Target, a DUF7352 domain-containing protein from Vibrio: MQNEMRRIFKYKLEVVVNTQLTLPTNSEILSVGAQGKDIFLWALIGAGQETSIRTFAVLPTGASIPANVDCSFLGTVHLHECGEVYHVFEDVTPDFDVRYEPVI

Starting design, a 77-residue minibinder: PSLFDYFLEKFLDAARELIRLAKKENLSPEEIERLGEKIQKELEEEAKKAGEIDQHIRFHANTFEKMIKLYIEKITQ

Co-folded model of the target and the binder:
């Protein structure tokens, strides 16, 4: 077999600082967008059975991202039904922590 | 820090503290949900009074709810 078929799947993203998806290893993120009041991510699925955990953030305008985080911007999504705008990134936060802890 | 950052951290800290208490006291999922709802409502009221916009408050609440839900899923597996 010199070539394998790869499929495109849709995954719902929650509007939170950290969402983890289990995806086939080497899956490629194609786009993000809205359908109704929900935000989705489309991925070209990697071949094979191995999986990896990938981390995403759905952030409203005004949210902060630490300058030292190596993250990938995936797109901006307009939720027309509520008039809200969100920006989707991969690898923004490694945990539930805000990357910069305020010193008060 | 911005108002957004300040309240996001407060919601995150509150979730961490509830999870810590839940582990220490071996709280049931139902007890955790009850406490989480109360804490969330108090924080939402505080954020609104401080001038946070509704979109940001909902974002903080979603993040808080997600953290609690993930912990409950972990202890019920």

All structures and binding outcomes here are computed predictions, not measurements.

## Trial 1: positions 8, 59, 62 and 63

The starting design is the initial template, the best design so far, and receives L8→F + F59→G + N62→L + T63→S. In the binder's third helix, F59 lies against target V15, V16, V17, L59 and P60, while N62 and T63 hydrogen-bond to the backbone of target V15 and V17, respectively. L8, in the first helix, has no steady contact.

Under this variant, interaction with the target is predicted to be strongly disfavoured, and the template stays. No reliable complex emerges. Glycine removes a ring from a nonpolar patch and leucine cannot make asparagine's hydrogen bond; both are plausible costs, though neither is isolated.

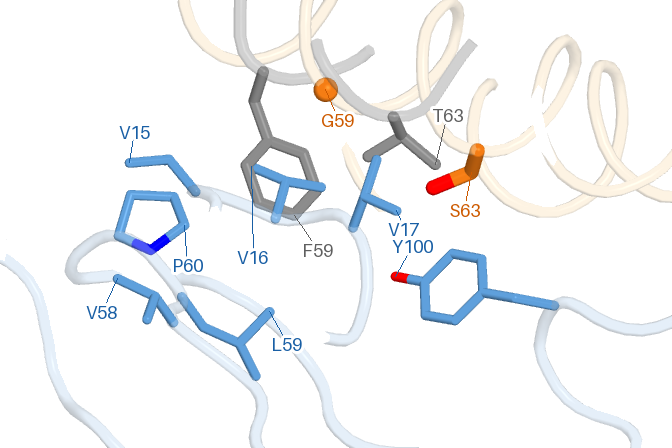
F59→G and T63→S by target V15–V17 and V58–P60, with old side chains gray, new ones orange and target residues blue. Each close-up shows one of several predicted models, with close polar atoms joined by dashes; the text counts only contacts that most of the models share.

## Trial 2: position 5

D5→E lengthens an acidic side chain in the first helix that hydrogen-bonds to target S64.

The replacement renders the binder neither more nor less potent in the prediction, and is not kept. E5 retains the bond and also rests against target S64, with small contact gains and losses elsewhere. Either carboxylate appears able to serve this loop serine.

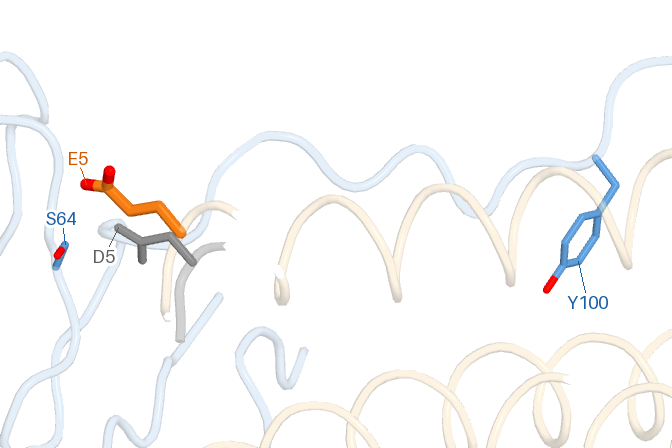
D5→E with target S64 and Y100.

## Trial 3: position 66

K66→Y replaces a third-helix lysine that lies along target E14 and V16 and forms a salt bridge with E14.

Swapping in tyrosine is expected to leave the design a stronger binder, and this becomes the template. Y66 covers the same residues and reaches target T19, to which it hydrogen-bonds. Binder L8 also settles against target V17. The broader surface of the ring, with its polar tip, probably more than repays the lost salt bridge.

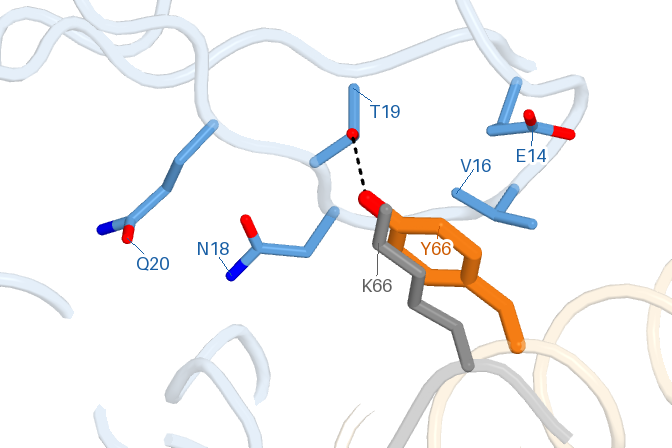
K66→Y with target E14, V16, N18, T19 and Q20.

## Trial 4: positions 8, 55, 66 and 67

The replacements are L8→E + Q55→Y + Y66→H + M67→L. Binder L8 touches target V17; in the third helix, Q55 meets target E84, Y66 spans target E14, V16 and T19, and M67 rests on target V103.

Judged against the template, the variant's predicted hold is far looser, and it is set aside. The model cannot place it with confidence. A charge beside valine and a shorter ring at binder position 66 might both hurt, but their effects cannot be separated from the others.

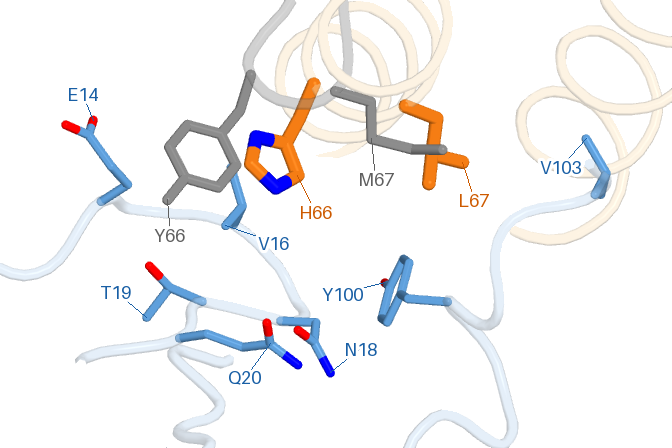
Y66→H and M67→L with target E14, V16, N18–Q20, Y100 and V103.

## Trial 5: positions 8, 58, 62 and 67

L8→F + R58→A + N62→E + M67→I alters the binder's contacts with target V17 (L8) and V103 (M67), and the salt bridge from R58 to target E84. Binder N62 only grazes target V15 and V16 in this template.

The variant is computed to bind far less strongly than the template, which stands. No dependable binding arrangement is found. Removing a positive charge and adding a negative one may suit poorly a surface bearing target E14 and E84, although the nonpolar replacements could also contribute.

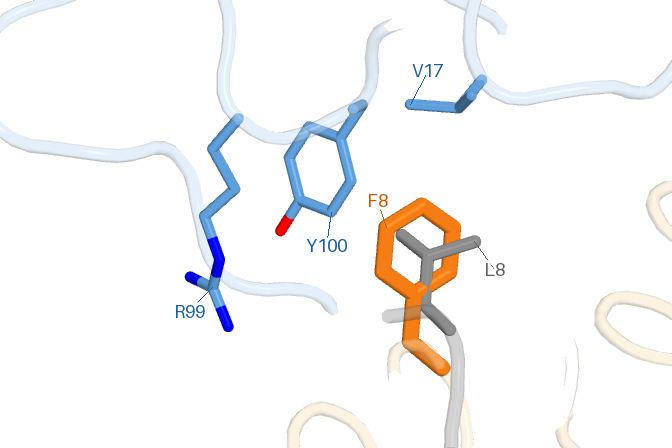
L8→F with target V17, R99 and Y100.

## Trial 6: position 63

T63→N changes the third-helix residue that hydrogen-bonds to the backbone of target V17.

With this replacement, the modelled interaction is favoured, and the variant becomes the template. N63 keeps the bond and fits against target V16 and V17. Elsewhere, binder Q55 gains a hydrogen bond to the backbone of target V85, and binder L70 meets target V103. The amide reaches farther than threonine's hydroxyl, which may let the helix sit better while still satisfying the target backbone.

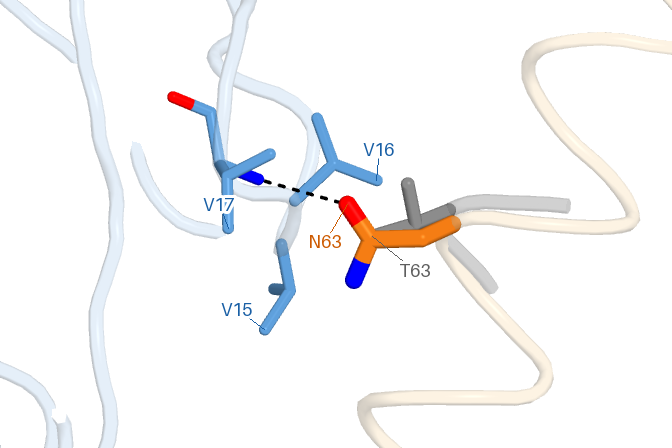
T63→N with target V15, V16 and V17.

## Trial 7: position 66

Y66→R puts a long, positive side chain in place of the ring, which in this template lies on target E14 and V16.

Arginine leaves the binder's predicted potency about the same, so tyrosine stays. R66 touches only target V16, without a salt bridge to E14, and binder L70 loses target V103. A large side chain covering target V16 may be much of what is needed here, though the contacts do not explain why arginine matches tyrosine when lysine fell short.

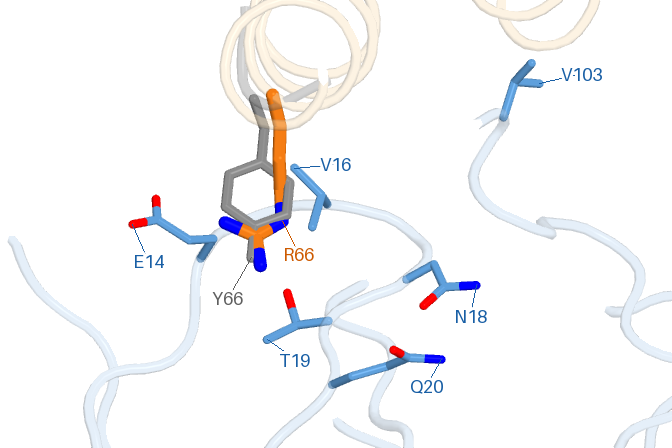
Y66→R with target E14, V16, N18–Q20 and V103.

## Trial 8: positions 38, 59, 62 and 66

In K38→E + F59→W + N62→A + Y66→N, only the second-helix K38 has no steady target contact. Binder F59 sits among target V15–V17 and V58–P60, N62 bonds to the backbone of target V15, and Y66 covers target E14 and V16.

Swapping in this set is predicted to give a weaker binder, and it is dropped. W59 hydrogen-bonds to the backbone of target V58 and reaches target Y100, but no longer lies on V16. Binder A62 and N66 merely brush the target, and E38 remains out of contact. The smaller side chains may give up more than tryptophan adds.

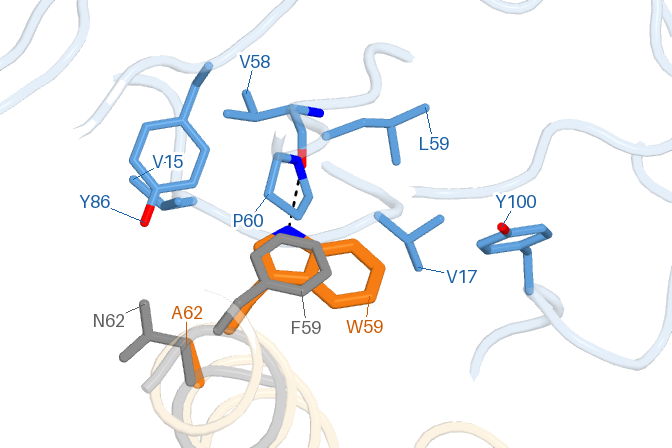
F59→W and N62→A with target V15, V17, V58–P60, Y86 and Y100.

## Trial 9: position 8

L8→K introduces a charge where the first helix leans on target V17.

Against the template, the variant's computed hold is looser, and leucine is retained. K8 makes no steady contact, and no other contact changes. Lysine's charged end prefers water, so the likely cost is the loss of nonpolar cover for the target valine.

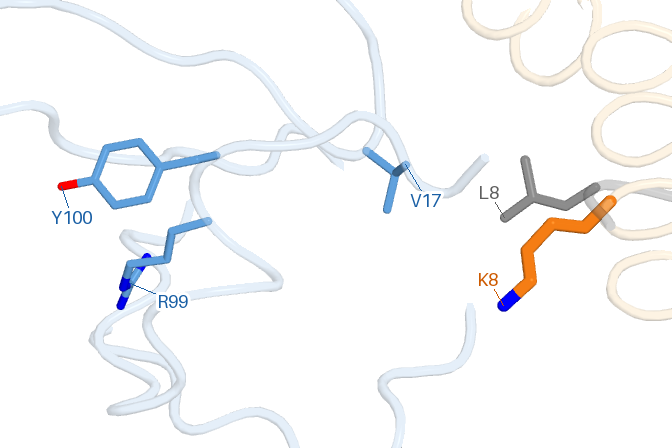
L8→K with target V17, R99 and Y100.

## Trial 10: positions 4, 40, 52 and 59

The replacements are F4→W + Q40→V + E52→D + F59→H. Binder F4, in the first helix, rests on target P60 and A63, and F59 lies among target V15–V17 and V58–P60. Q40 in the second helix and E52 in a loop have no steady target contact.

This variant is predicted to bind more strongly than the template and takes its place, with all four replacements. W4 keeps the same partners, while V40 and D52 stay out of contact. H59 lies against target V15–V17 and P60 and hydrogen-bonds to the backbone of target V58. Binder R16 gains target V103 and binder H56 gains target G62, though L70 loses its contact. The larger ring and the new backbone bond are both plausible contributors, but this trial cannot divide the credit.

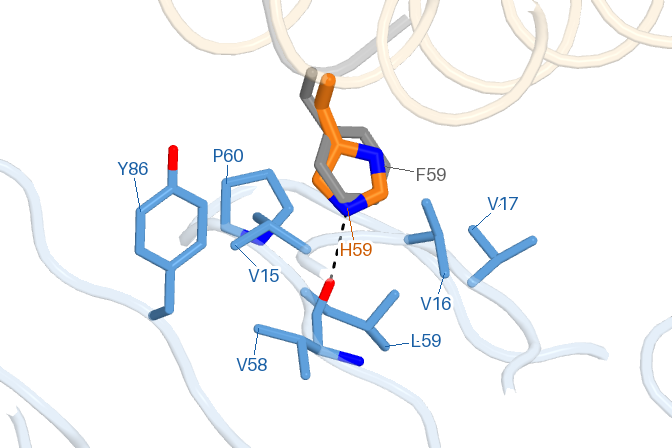
F59→H with target V15–V17, V58–P60 and Y86.

## Trial 11: position 4

W4→F restores the original, smaller ring over target P60 and A63.

Under this variant, the predicted interaction is heavily disfavoured, so tryptophan stays. F4 touches the same residues, yet contacts vanish elsewhere: binder R16 with target V103, binder H56 with target G62, and binder H59 with target V17. Tryptophan's bulk seems to help seat the whole binder. Because earlier templates managed with F4, the need may be particular to this one, perhaps because it carries H59.

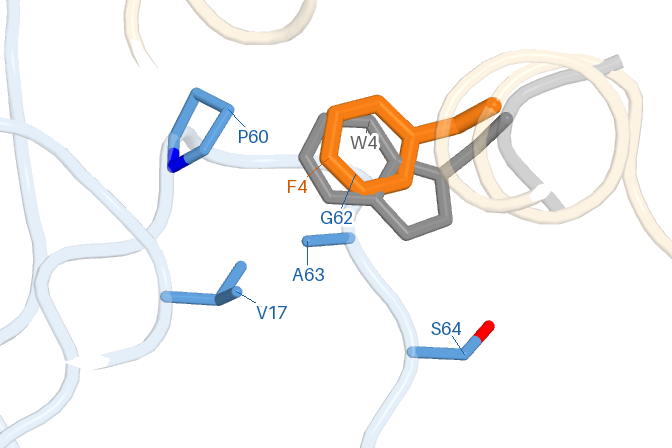
W4→F with target V17, P60 and G62–S64.

## Trial 12: positions 59, 62, 63 and 66

H59→W + N62→L + N63→S + Y66→H reworks one face of the third helix. Binder H59, N62 and N63 hydrogen-bond to the backbone of target V58, V15 and V17, respectively, and Y66 lies on target E14, V16 and T19, bonding to T19.

The set renders the binder far less potent in the model and is not adopted. W59 keeps the bond to target V58 but leaves target V15 and V17. Binder L62, S63 and H66 hardly reach the target and lose their hydrogen bonds, while L8 and R16 lose contact too. The combined loosening along target E14–T19 probably accounts for the result.

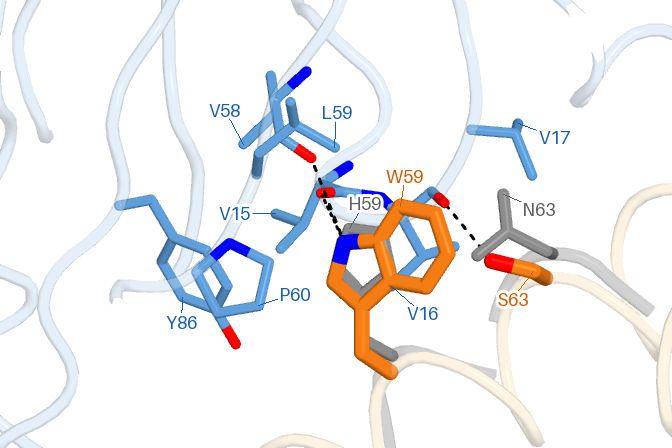
H59→W and N63→S with target V15–V17, V58–P60 and Y86.

## Trial 13: position 16

R16→Q shortens and neutralises a first-helix side chain that touches target V103.

Swapping in glutamine is expected to leave an about equally good binder, and the template is unchanged. Q16 has no steady target contact. The arginine's contact therefore appears peripheral: touching the target need not mean contributing much.

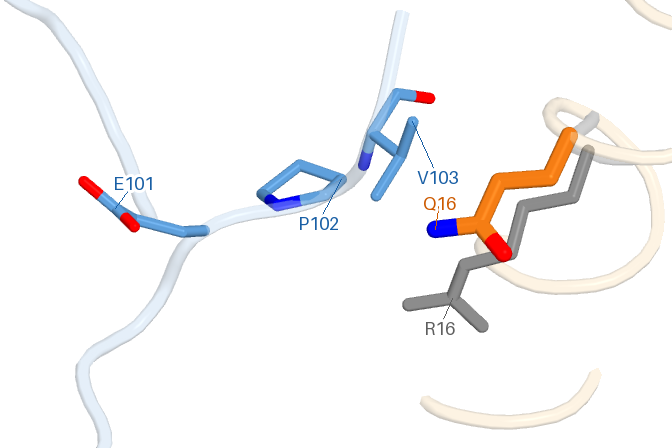
R16→Q with target E101, P102 and V103.

## Trial 14: positions 4, 66, 70 and 74

W4→F + Y66→N + L70→N + K74→R involves the binder's rings on target P60 and A63 (W4) and on target E14, V16 and T19 (Y66). Binder L70 and K74, late in the third helix, only skim target I104.

Compared with the template, the modelled hold is much looser, and the variant is discarded. The binder shifts on the target, and none of the new residues makes steady contact. W4→F was very costly by itself and could suffice, so little can be concluded about the rest.

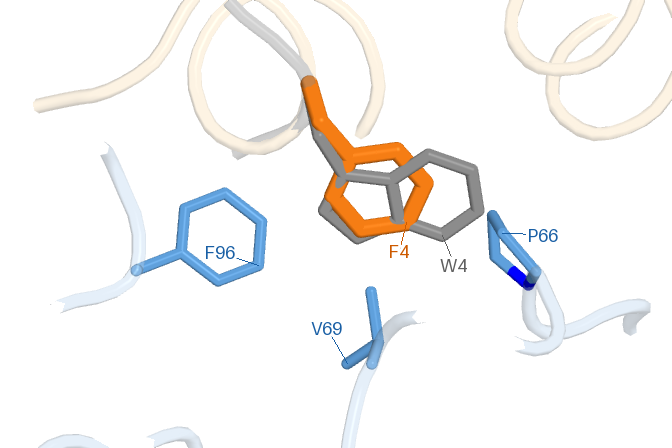
W4→F, with the old binder laid onto the new pose, by target P66, V69 and F96.

## Trial 15: positions 59, 62, 70 and 71

H59→L + N62→F + L70→T + Y71→F lies wholly in the third helix. Binder H59 and N62 bond to the backbone of target V58 and V15; Y71 rests on target I104, which L70 just brushes.

The variant is predicted to bind much less strongly than the template, which remains. Its placement is too uncertain to read contacts from. Neither L59 nor F62 has a side chain able to bond to backbone, a possible cause, although the earlier F59 did without such a bond.

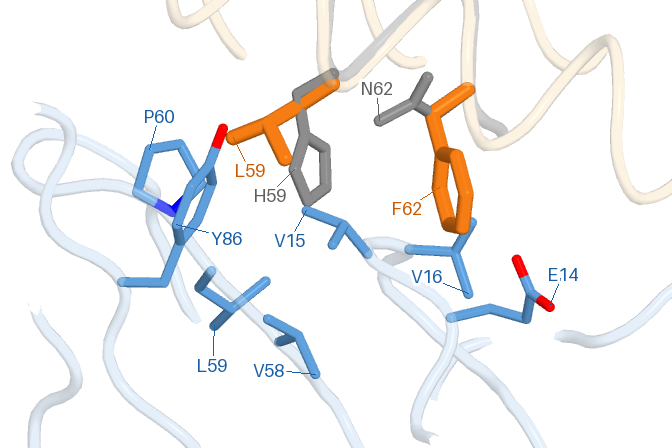
H59→L and N62→F, with the variant laid onto the earlier pose, by target E14–V16, V58–P60 and Y86.

## Trial 16: position 55

Q55→E turns an amide into an acid of nearly the same shape. Binder Q55 lies against target P60 and E84 and hydrogen-bonds to the backbone of target V85.

With glutamate here, interaction is computed to be strongly disfavoured, and glutamine stays. No trustworthy complex is obtained. A carboxylate cannot donate a hydrogen bond and would bring negative charge beside target E84; either could explain so large an effect from so small a change.

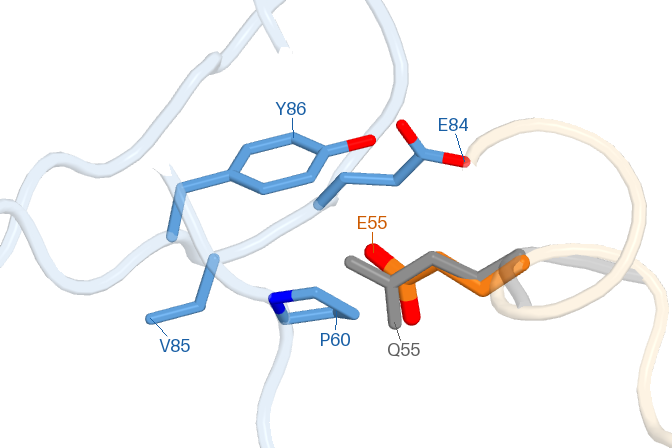
Q55→E, with the variant laid onto the earlier pose, by target P60 and E84–Y86.

## What the target asks of a binder

The best design overall is the template from trial 10: PSLWDYFLEKFLDAARELIRLAKKENLSPEEIERLGEKIVKELEEEAKKAGDIDQHIRHHANNFEYMIKLYIEKITQ

It carries F4→W + Q40→V + E52→D + F59→H + T63→N + K66→Y. Its interface is modelled with confidence, and its predicted binding is far better than that of the starting design.

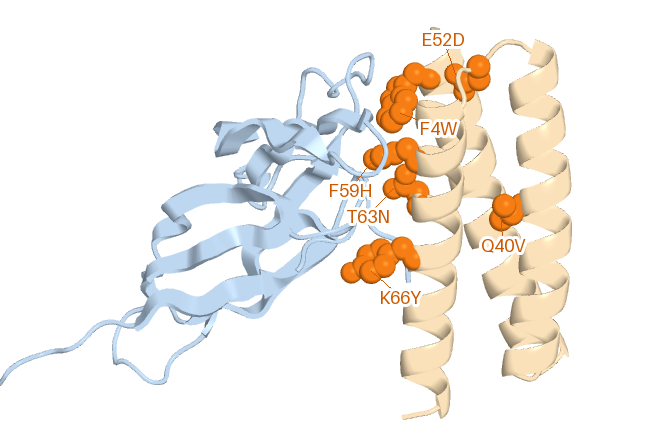
The final complex, target pale blue and binder pale orange, with side chains that differ from the start as orange spheres.

The predictions favour a third helix that covers the nonpolar patch around target V15–V17 and P60 while hydrogen-bonding to the nearby backbone. Single replacements support a neutral amide at binder position 55, asparagine over threonine at 63, and tyrosine or arginine at 66. Histidine at 59, asparagine at 62 and the salt bridge from R58 to target E84 belong to the preferred arrangement, but were changed only in groups; H56, bonded to the backbone of target T61, was never varied.

In the first helix, the predictions favour tryptophan at binder position 4, over target P60 and A63, and nonpolar leucine at 8, against target V17. Position 5 accepts either acid, and 16 tolerates glutamine. They weigh against a charge at binder position 8, an acid at 55, a smaller ring at 4 in the final design, and stripping several of the third helix's backbone bonds and large side chains at once.